A binder for this site must reconcile two kinds of chemistry. Leucine and phenylalanine side chains on the target's strands offer a nonpolar surface, while the loops beside them carry lysines and acidic residues that are costly to bury without a partner. The target is a putative WD40-like transcription factor from Rosa chinensis, possibly just one domain of it, and the binder is an antibody Fv.

Target: MKGLLSNSSSLTDGSKFITVSSDKKGLIFDGKTAEKIGELSSKDSHKGSIYALSWSPDGKQILTVSADKSAKVWDICEDGNGKVN

Starting binder: VH: EVQLQESGPSLVKPSQTLSLTCSVTGDSDIYYLYSWIRKFPGNKLEYMGYINFLGETYYHPSLKSRISITRDTSKNQYYLQLNSVTTEDTATYYCARDLEGYWGQGTSVTVSS VL: DIVLTQSPATLSVTPGDSVSLSCRASQSVGKYLHWYQQKSHESPRLLIKYARVLESGIPSRFSGSGSGTDFTLSINSVETEDFGMYFCQQYDELPFTFGGGTKLEIK

A model of the two together, with the target as the first chain:
Amino acid sequence: MKGLLSNSSSLTDGSKFITVSSDKKGLIFDGKTAEKIGELSSKDSHKGSIYALSWSPDGKQILTVSADKSAKVWDICEDGNGKVN
Amino acid sequence: EVQLQESGPSLVKPSQTLSLTCSVTGDSDIYYLYSWIRKFPGNKLEYMGYINFLGETYYHPSLKSRISITRDTSKNQYYLQLNSVTTEDTATYYCARDLEGYWGQGTSVTVSS
Amino acid sequence: DIVLTQSPATLSVTPGDSVSLSCRASQSVGKYLHWYQQKSHESPRLLIKYARVLESGIPSRFSGSGSGTDFTLSINSVETEDFGMYFCQQYDELPFTFGGGTKLEIK
């Protein structure tokens, strides 16, 4: 589909997945329906391409690693969105 | 601001096909799931189905033989087709982007001779 | 299908009263229970998602609680604009289903 997704990571139980859209947004989806349930805050977005995404085992955090030489840990809020820790 | 608007006929004869359009304005992002929900006389709500951002559909089992949900992402429009309607399909039809709380105003459809 | 049973069917109150509306699911839906308000001739308005997360723009007098099978929508000090229908919806298992509604009306 348009906005080609380049990287993704699924939570171990398949209940959620995160991917990076072509415009470098981190988008979080329901694993069954692919309904968008949240996104990583654009305020604190990386300044370069994200080349690695990983969920914490408990699904409460996401690690992103970027070509800008930084890594960020995002807390997943109750509303479904991620904000930088 | 994101707005959803249903359009289509208000009166359809039994055995015909009901066709409705949901026009979405105020957002060009394609990463959303759109649902069709209807409200029968007597305030009973039924979730009819969805189309997600991947173009995958889900249909309520009771409707699966006669429902089709499609889209045109270039027009940001979502379509409902319900074949072989009966008077039991008389309802107000809504399109929605459920988790964001965006619902259209609804369109009243009567199925009658 | 998961059946949602809302009670009471009608609740008559005076503005200023505090009320609780019940929604019971036929099987656990975890926290995947949302609350809508619908006034006459309007579309449904999302109030609460995930059982207790208040939607942006919804007055703080509304709150939700519960998980699993038993859920409550509370309105602290009902205002005249709050009269109308209230529906719960489960979002855990397809087909997603709605409760039959509670009508909140002026006494």

All complexes here are computed, so every outcome is a prediction rather than a measurement. Numbering runs sequentially along each chain. Binder residues carry VH or VL, and unprefixed residues belong to the target. Each variant is made from the incumbent, the best design so far, and compared with it.

The first variant changes VH I to A at position 30, Y to R at 31 and Y to W at 50, and VL V to I at 53. In CDR-H1, VH I30 grazes M1, while VH Y31 lies against L5, S21, L27 and F29 and hydrogen-bonds to the G3 backbone. VH Y50 rests on T33, and VL V53 on E78. The combination is likely a large setback. No reliable complex emerges; arginine plausibly suits the nonpolar patch poorly, though any swap could contribute.

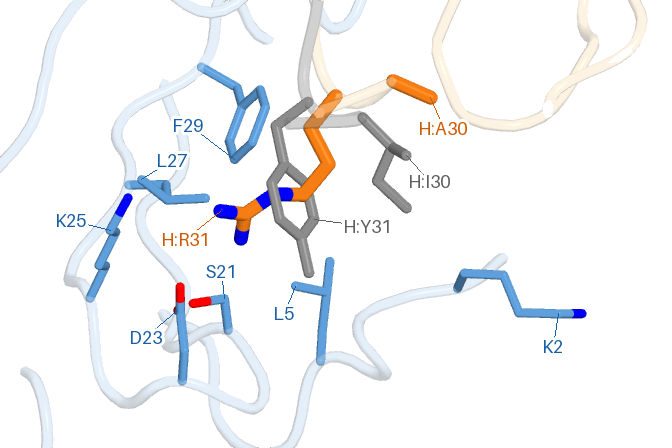
VH Y to R at 31 and I to A at 30, overlaid on the incumbent's pose near L5, L27 and F29, with old side chains gray, new ones orange and target residues blue. Dashes in these pictures mark polar contacts in a single prediction; some don't hold up in repeat predictions, and the text doesn't count them.

Next come VH F to L at position 53, where the CDR-H2 ring meets F29 and A34, and VL R to H at 52, where the CDR-L2 arginine pairs with E78. With these introduced, predicted affinity falls steeply. The binder finds no dependable position, perhaps because it gives up both an aromatic face and a reliable positive charge.

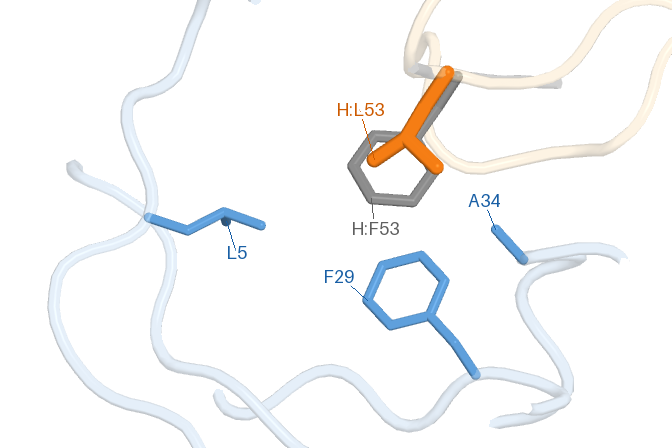
VH F to L at 53, overlaid on the incumbent's pose beside L5, F29 and A34.

Another variant takes VH Y to L at position 31, on the nonpolar patch, and L to F at 33, against T33 and E35. It also takes VL Y to K at 50 and Y to F at 91, which brush I37, E78 and D79, and E35, respectively. The computed outcome is a heavy loss. The placement is too uncertain to reveal which swap matters.

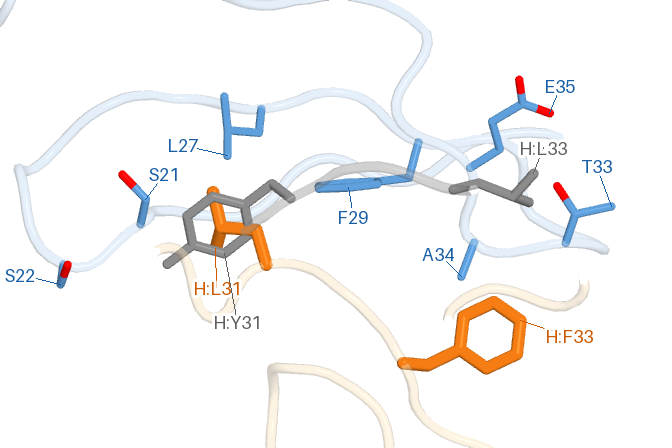
VH Y to L at 31 and L to F at 33, with L27, F29, T33 and E35.

VH F to W at position 53, on F29 and A34, is paired with VH L to N at 99, a CDR-H3 residue touching E35 and I37. Against the incumbent, the pair likely ties on binding and is not kept. Tryptophan hydrogen-bonds to the A34 backbone and asparagine to E35, while VH D29 and VH Y31 engage K36. VH N52 loses its packing on A34, and the cost of desolvating polar groups may also offset the new bonds.

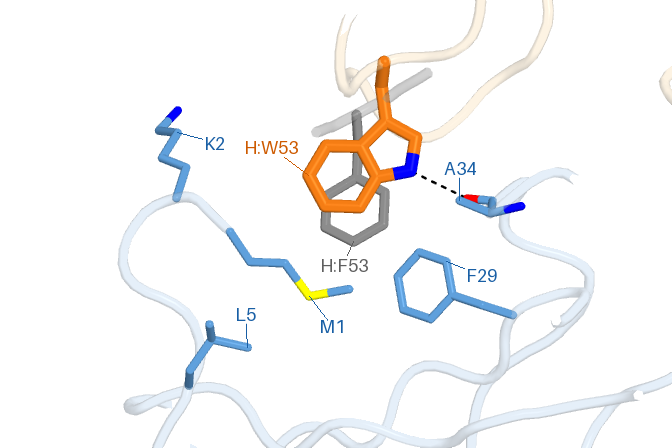
VH F to W at 53, with L5, F29 and A34.

VH Y to L at position 31, on the patch, now accompanies VL L to I at 94, which skims T33. The predicted binding verdict is much worse. No convincing complex forms. Because the VL swap is conservative and peripheral, suspicion falls on the missing ring: leucine is nonpolar but offers no broad, flat face.

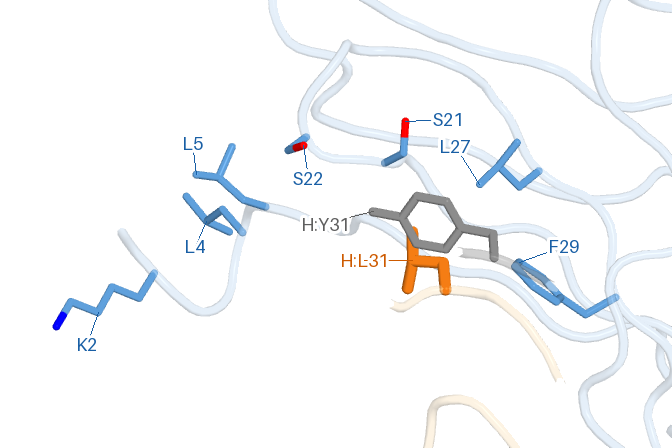
VH Y to L at 31, with L5, S21, L27 and F29.

The following variant combines VH F to W at position 53 and L to N at 99 with VH Y to Q at 32 and L to R at 54. VH Y32 packs and hydrogen-bonds with K36, and VH L54 lightly touches M1 and A34. The set is likely an improvement and becomes the incumbent. VH W53 now reaches L5 too, VH R54 leans on A34, and VH N99 bonds to E35 through its backbone. VH Q32 largely leaves K36, which VH D29 and VH Y31 engage. Since the first two swaps only tied, the added pair appears to tip the balance, jointly or singly.

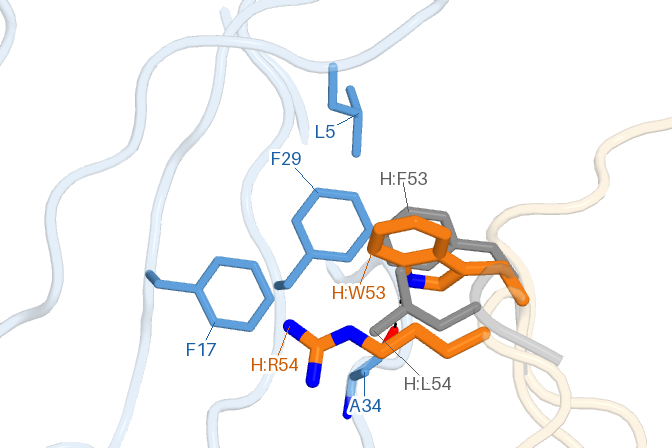
VH F to W at 53 and L to R at 54, with L5, F17, F29 and A34.

VH Y to T at position 31 replaces the ring on L5, L27, F29 and K36, while VL V to N at 53 alters a contact with E78 and D79. With both introduced, modelled affinity drops sharply. The binding geometry is unresolved; threonine is probably too small to cover the patch.

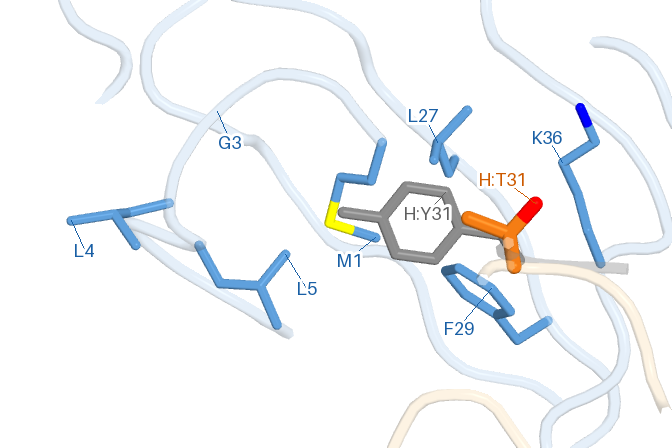
VH Y to T at 31, with L5, L27, F29 and K36.

Next are VH Y to D at position 50, on T33; VH D to S at 98 and N to Y at 99, respectively grazing and bonded to E35; and VL L to M at 94, against K32. The predicted outcome is a large loss. With no credible complex, lost packing on T33 and crowding near E35 remain conjectures.

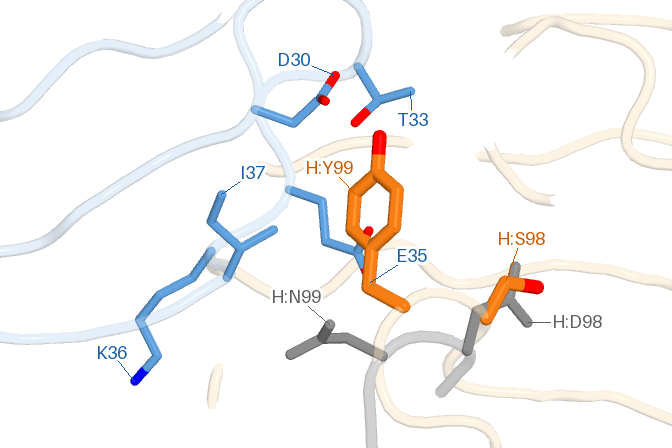
VH N to Y at 99 and D to S at 98, overlaid on the incumbent's pose near E35, K36 and I37.

VH R to Q at position 54, on A34, joins VH N to D at 99, on E35. Against the incumbent, this variant likely loses badly on binding. Its placement is unreliable. Both swaps make the binder more negative, and aspartate would plausibly repel E35.

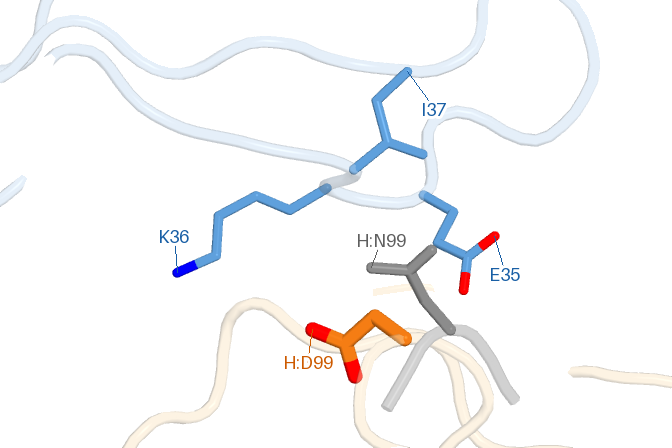
VH N to D at 99, overlaid on the incumbent's pose near E35, K36 and I37.

VH Y to G at position 50 and VL F to Q at 96 replace rings that respectively press on and brush T33. The computed verdict is far weaker binding. The model settles on no clear arrangement, perhaps because T33 loses its aromatic surroundings.

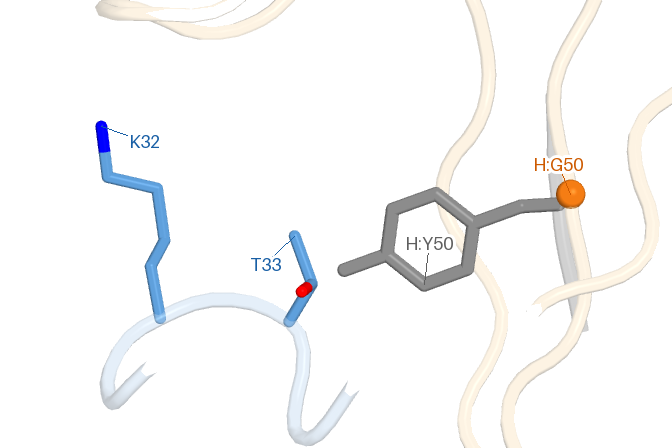
VH Y to G at 50, overlaid on the incumbent's pose near K32 and T33.

The next pair is VH W to Y at position 53, covering L5, F29 and A34, and VL Y to K at 91, a CDR-L3 residue hydrogen-bonded to E35. It is likely an improvement and is carried forward. Tyrosine keeps the packing without the bond to A34, while lysine forms a salt bridge with E35. Charge pairing is an appealing explanation, although neither swap is isolated and VH D29 now sits near the like-charged E39.

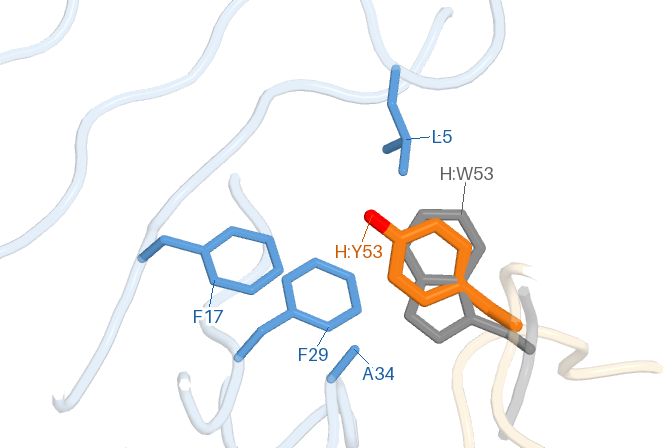
VH W to Y at 53, with L5, F17, F29 and A34.

Another variant makes VH D to E at position 29, paired with K36; VH L to F at 33, on T33 and E35; VH Y to F at 53, on L5, F29 and A34; and VL F to Y at 96, skimming T33. With these in place, expected affinity falls sharply. The K36 salt bridge disappears, VH F33 shifts to A34, and VH F53 loses steady contact. The longer acid or the bulkier VH F33 may push the loops out of register.

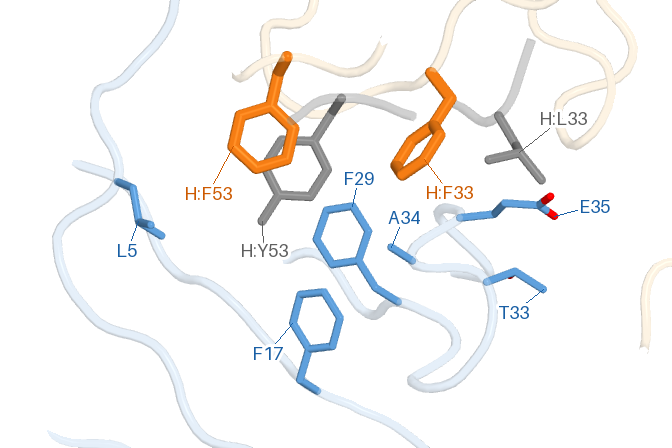
VH Y to F at 53 and L to F at 33, with F29, T33, A34 and E35.

Then come VH Y to P at position 31, on the patch and K36; VH R to G at 54, on A34; VL Y to H at 50, on D79; and VL F to N at 96, near T33. The modelled outcome is a severe loss. No trustworthy complex results. Proline removes both a ring face and a backbone hydrogen-bond donor, one possible cause among several.

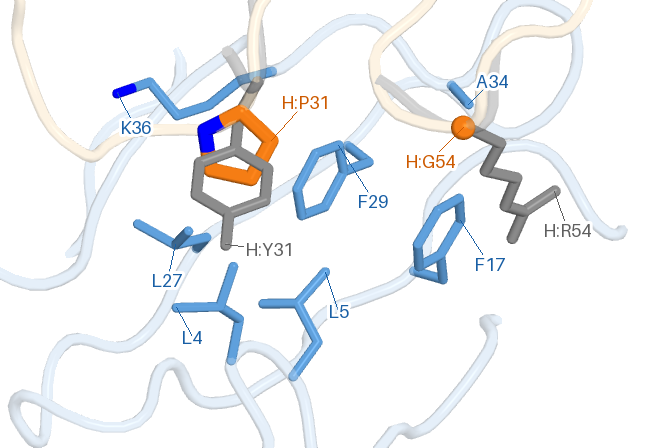
VH Y to P at 31 and R to G at 54, overlaid on the incumbent's pose near L5, F29, A34 and K36.

VH Q to D at position 32, grazing K36, comes with VH Y to F at 53, on L5, F29 and A34. Against the incumbent, the pair likely loses on binding. Aspartate forms a salt bridge with K36 and phenylalanine extends to F17, but VH Y31 loses its packing and backbone bond with K36. The new ion pair may not repay its desolvation and that rearrangement.

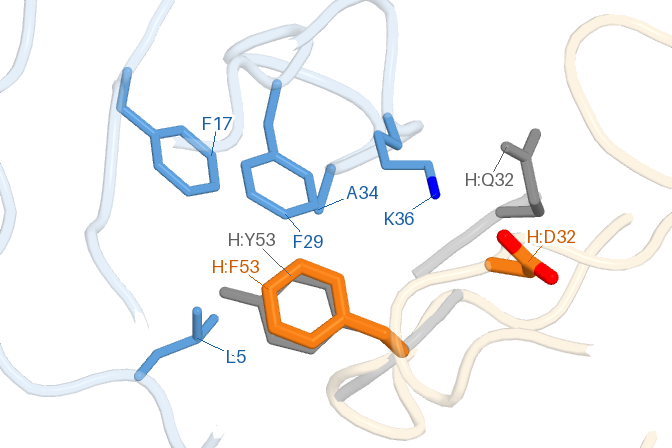
VH Y to F at 53 and Q to D at 32, with F17, F29 and K36.

VH Y to F at position 53 is next combined with VH Y to F at 31, so both rings on L5 and F29 shed their hydroxyls. The predicted verdict is improved binding, and this variant becomes the incumbent. VH F31 covers G3, L5, L27 and F29, and VH F53 retains its contacts. VH N99 gains a bond to the K36 backbone while leaving I37. Neither hydroxyl had an evident partner, so removing them may make burial cheaper.

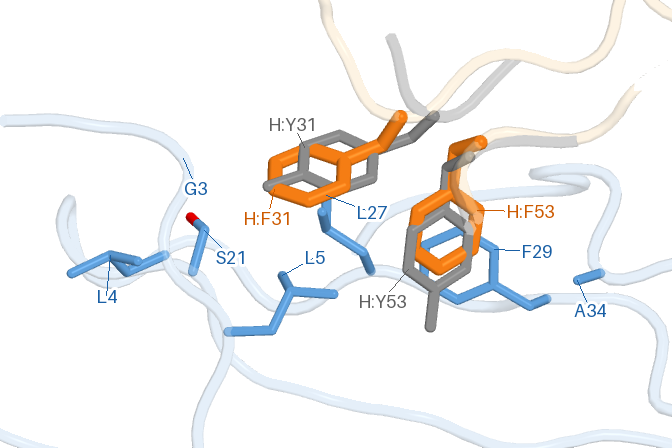
VH Y to F at 31 and 53, with G3, L5, L27, F29 and A34.

A further variant has VH F to I at position 31, on the patch; VH L to H at 33, on T33 and E35; VL Y to G at 50, on D79; and VL V to I at 53, on E78 and D79. This is likely a major setback. The complex is again ill-defined, as with every nonaromatic residue tried at VH position 31.

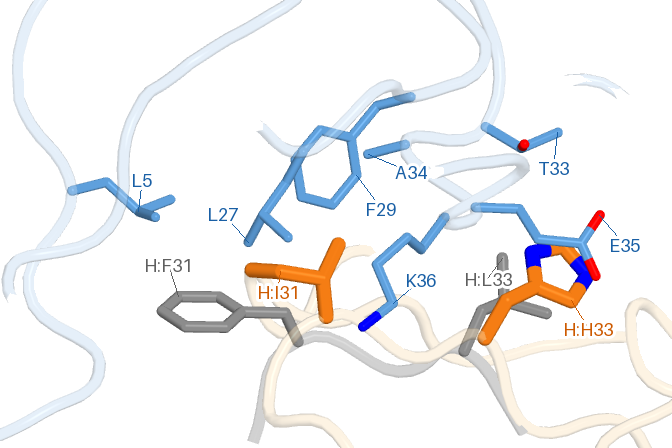
VH F to I at 31 and L to H at 33, overlaid on the incumbent's pose near L27, F29, T33 and E35.

VH F to Y at position 31, on the patch, joins VH Y to F at 50 and VL L to I at 94, both at T33, and VL Y to G at 50, on D79. With these introduced, predicted affinity falls steeply. VH Y31 bonds to the S22 backbone, but both it and VH F53 leave L5. The T33 contacts persist, while VL G50 and VL V53 no longer hold D79. Uncovering L5 and D79 may explain the decline.

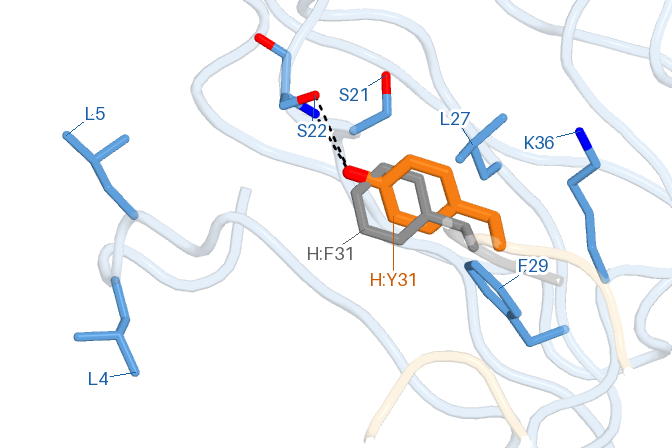
VH F to Y at 31, with L5, S22, L27 and F29.

The best design overall is the variant with paired phenylalanines, predicted to bind far better than the start. It carries the new residues VH F31, Q32, R54 and N99 and VL K91, with VH F53 restored.

Final binder: VH: EVQLQESGPSLVKPSQTLSLTCSVTGDSDIFQLYSWIRKFPGNKLEYMGYINFRGETYYHPSLKSRISITRDTSKNQYYLQLNSVTTEDTATYYCARDNEGYWGQGTSVTVSS VL: DIVLTQSPATLSVTPGDSVSLSCRASQSVGKYLHWYQQKSHESPRLLIKYARVLESGIPSRFSGSGSGTDFTLSINSVETEDFGMYFCQQKDELPFTFGGGTKLEIK

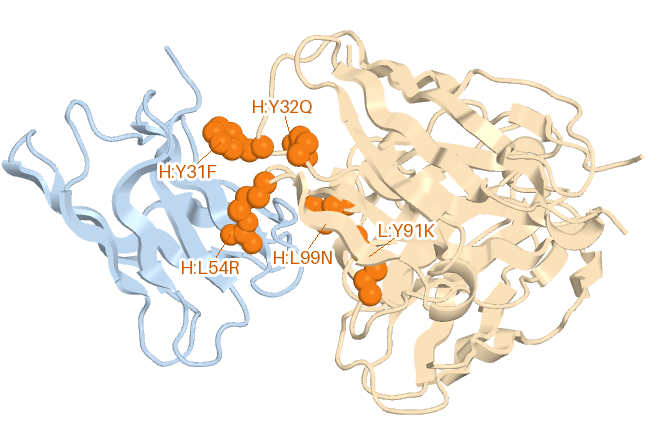
The final complex, with the target pale blue, the binder pale orange and side chains that differ from the start as orange spheres.

The predictions favor aromatic rings at VH positions 31 and 53 over L5, L27, F29 and A34, with phenylalanine at both in the best design. Around T33 they favor keeping VH L33, Y50 and N52. The charged rim suits VL K91 and neutral VH N99 at E35, VH D29 at K36, and VL R52 at E78, with VL Y50 and V53 covering D79. They disfavor nonaromatic residues at VH 31, added acids at VH 32 or 99, bulkier rings at VH 33, and glycine at position 50 of either chain. Because every variant combines swaps, these preferences are inferences, best supported where a pattern recurs, as at VH 31.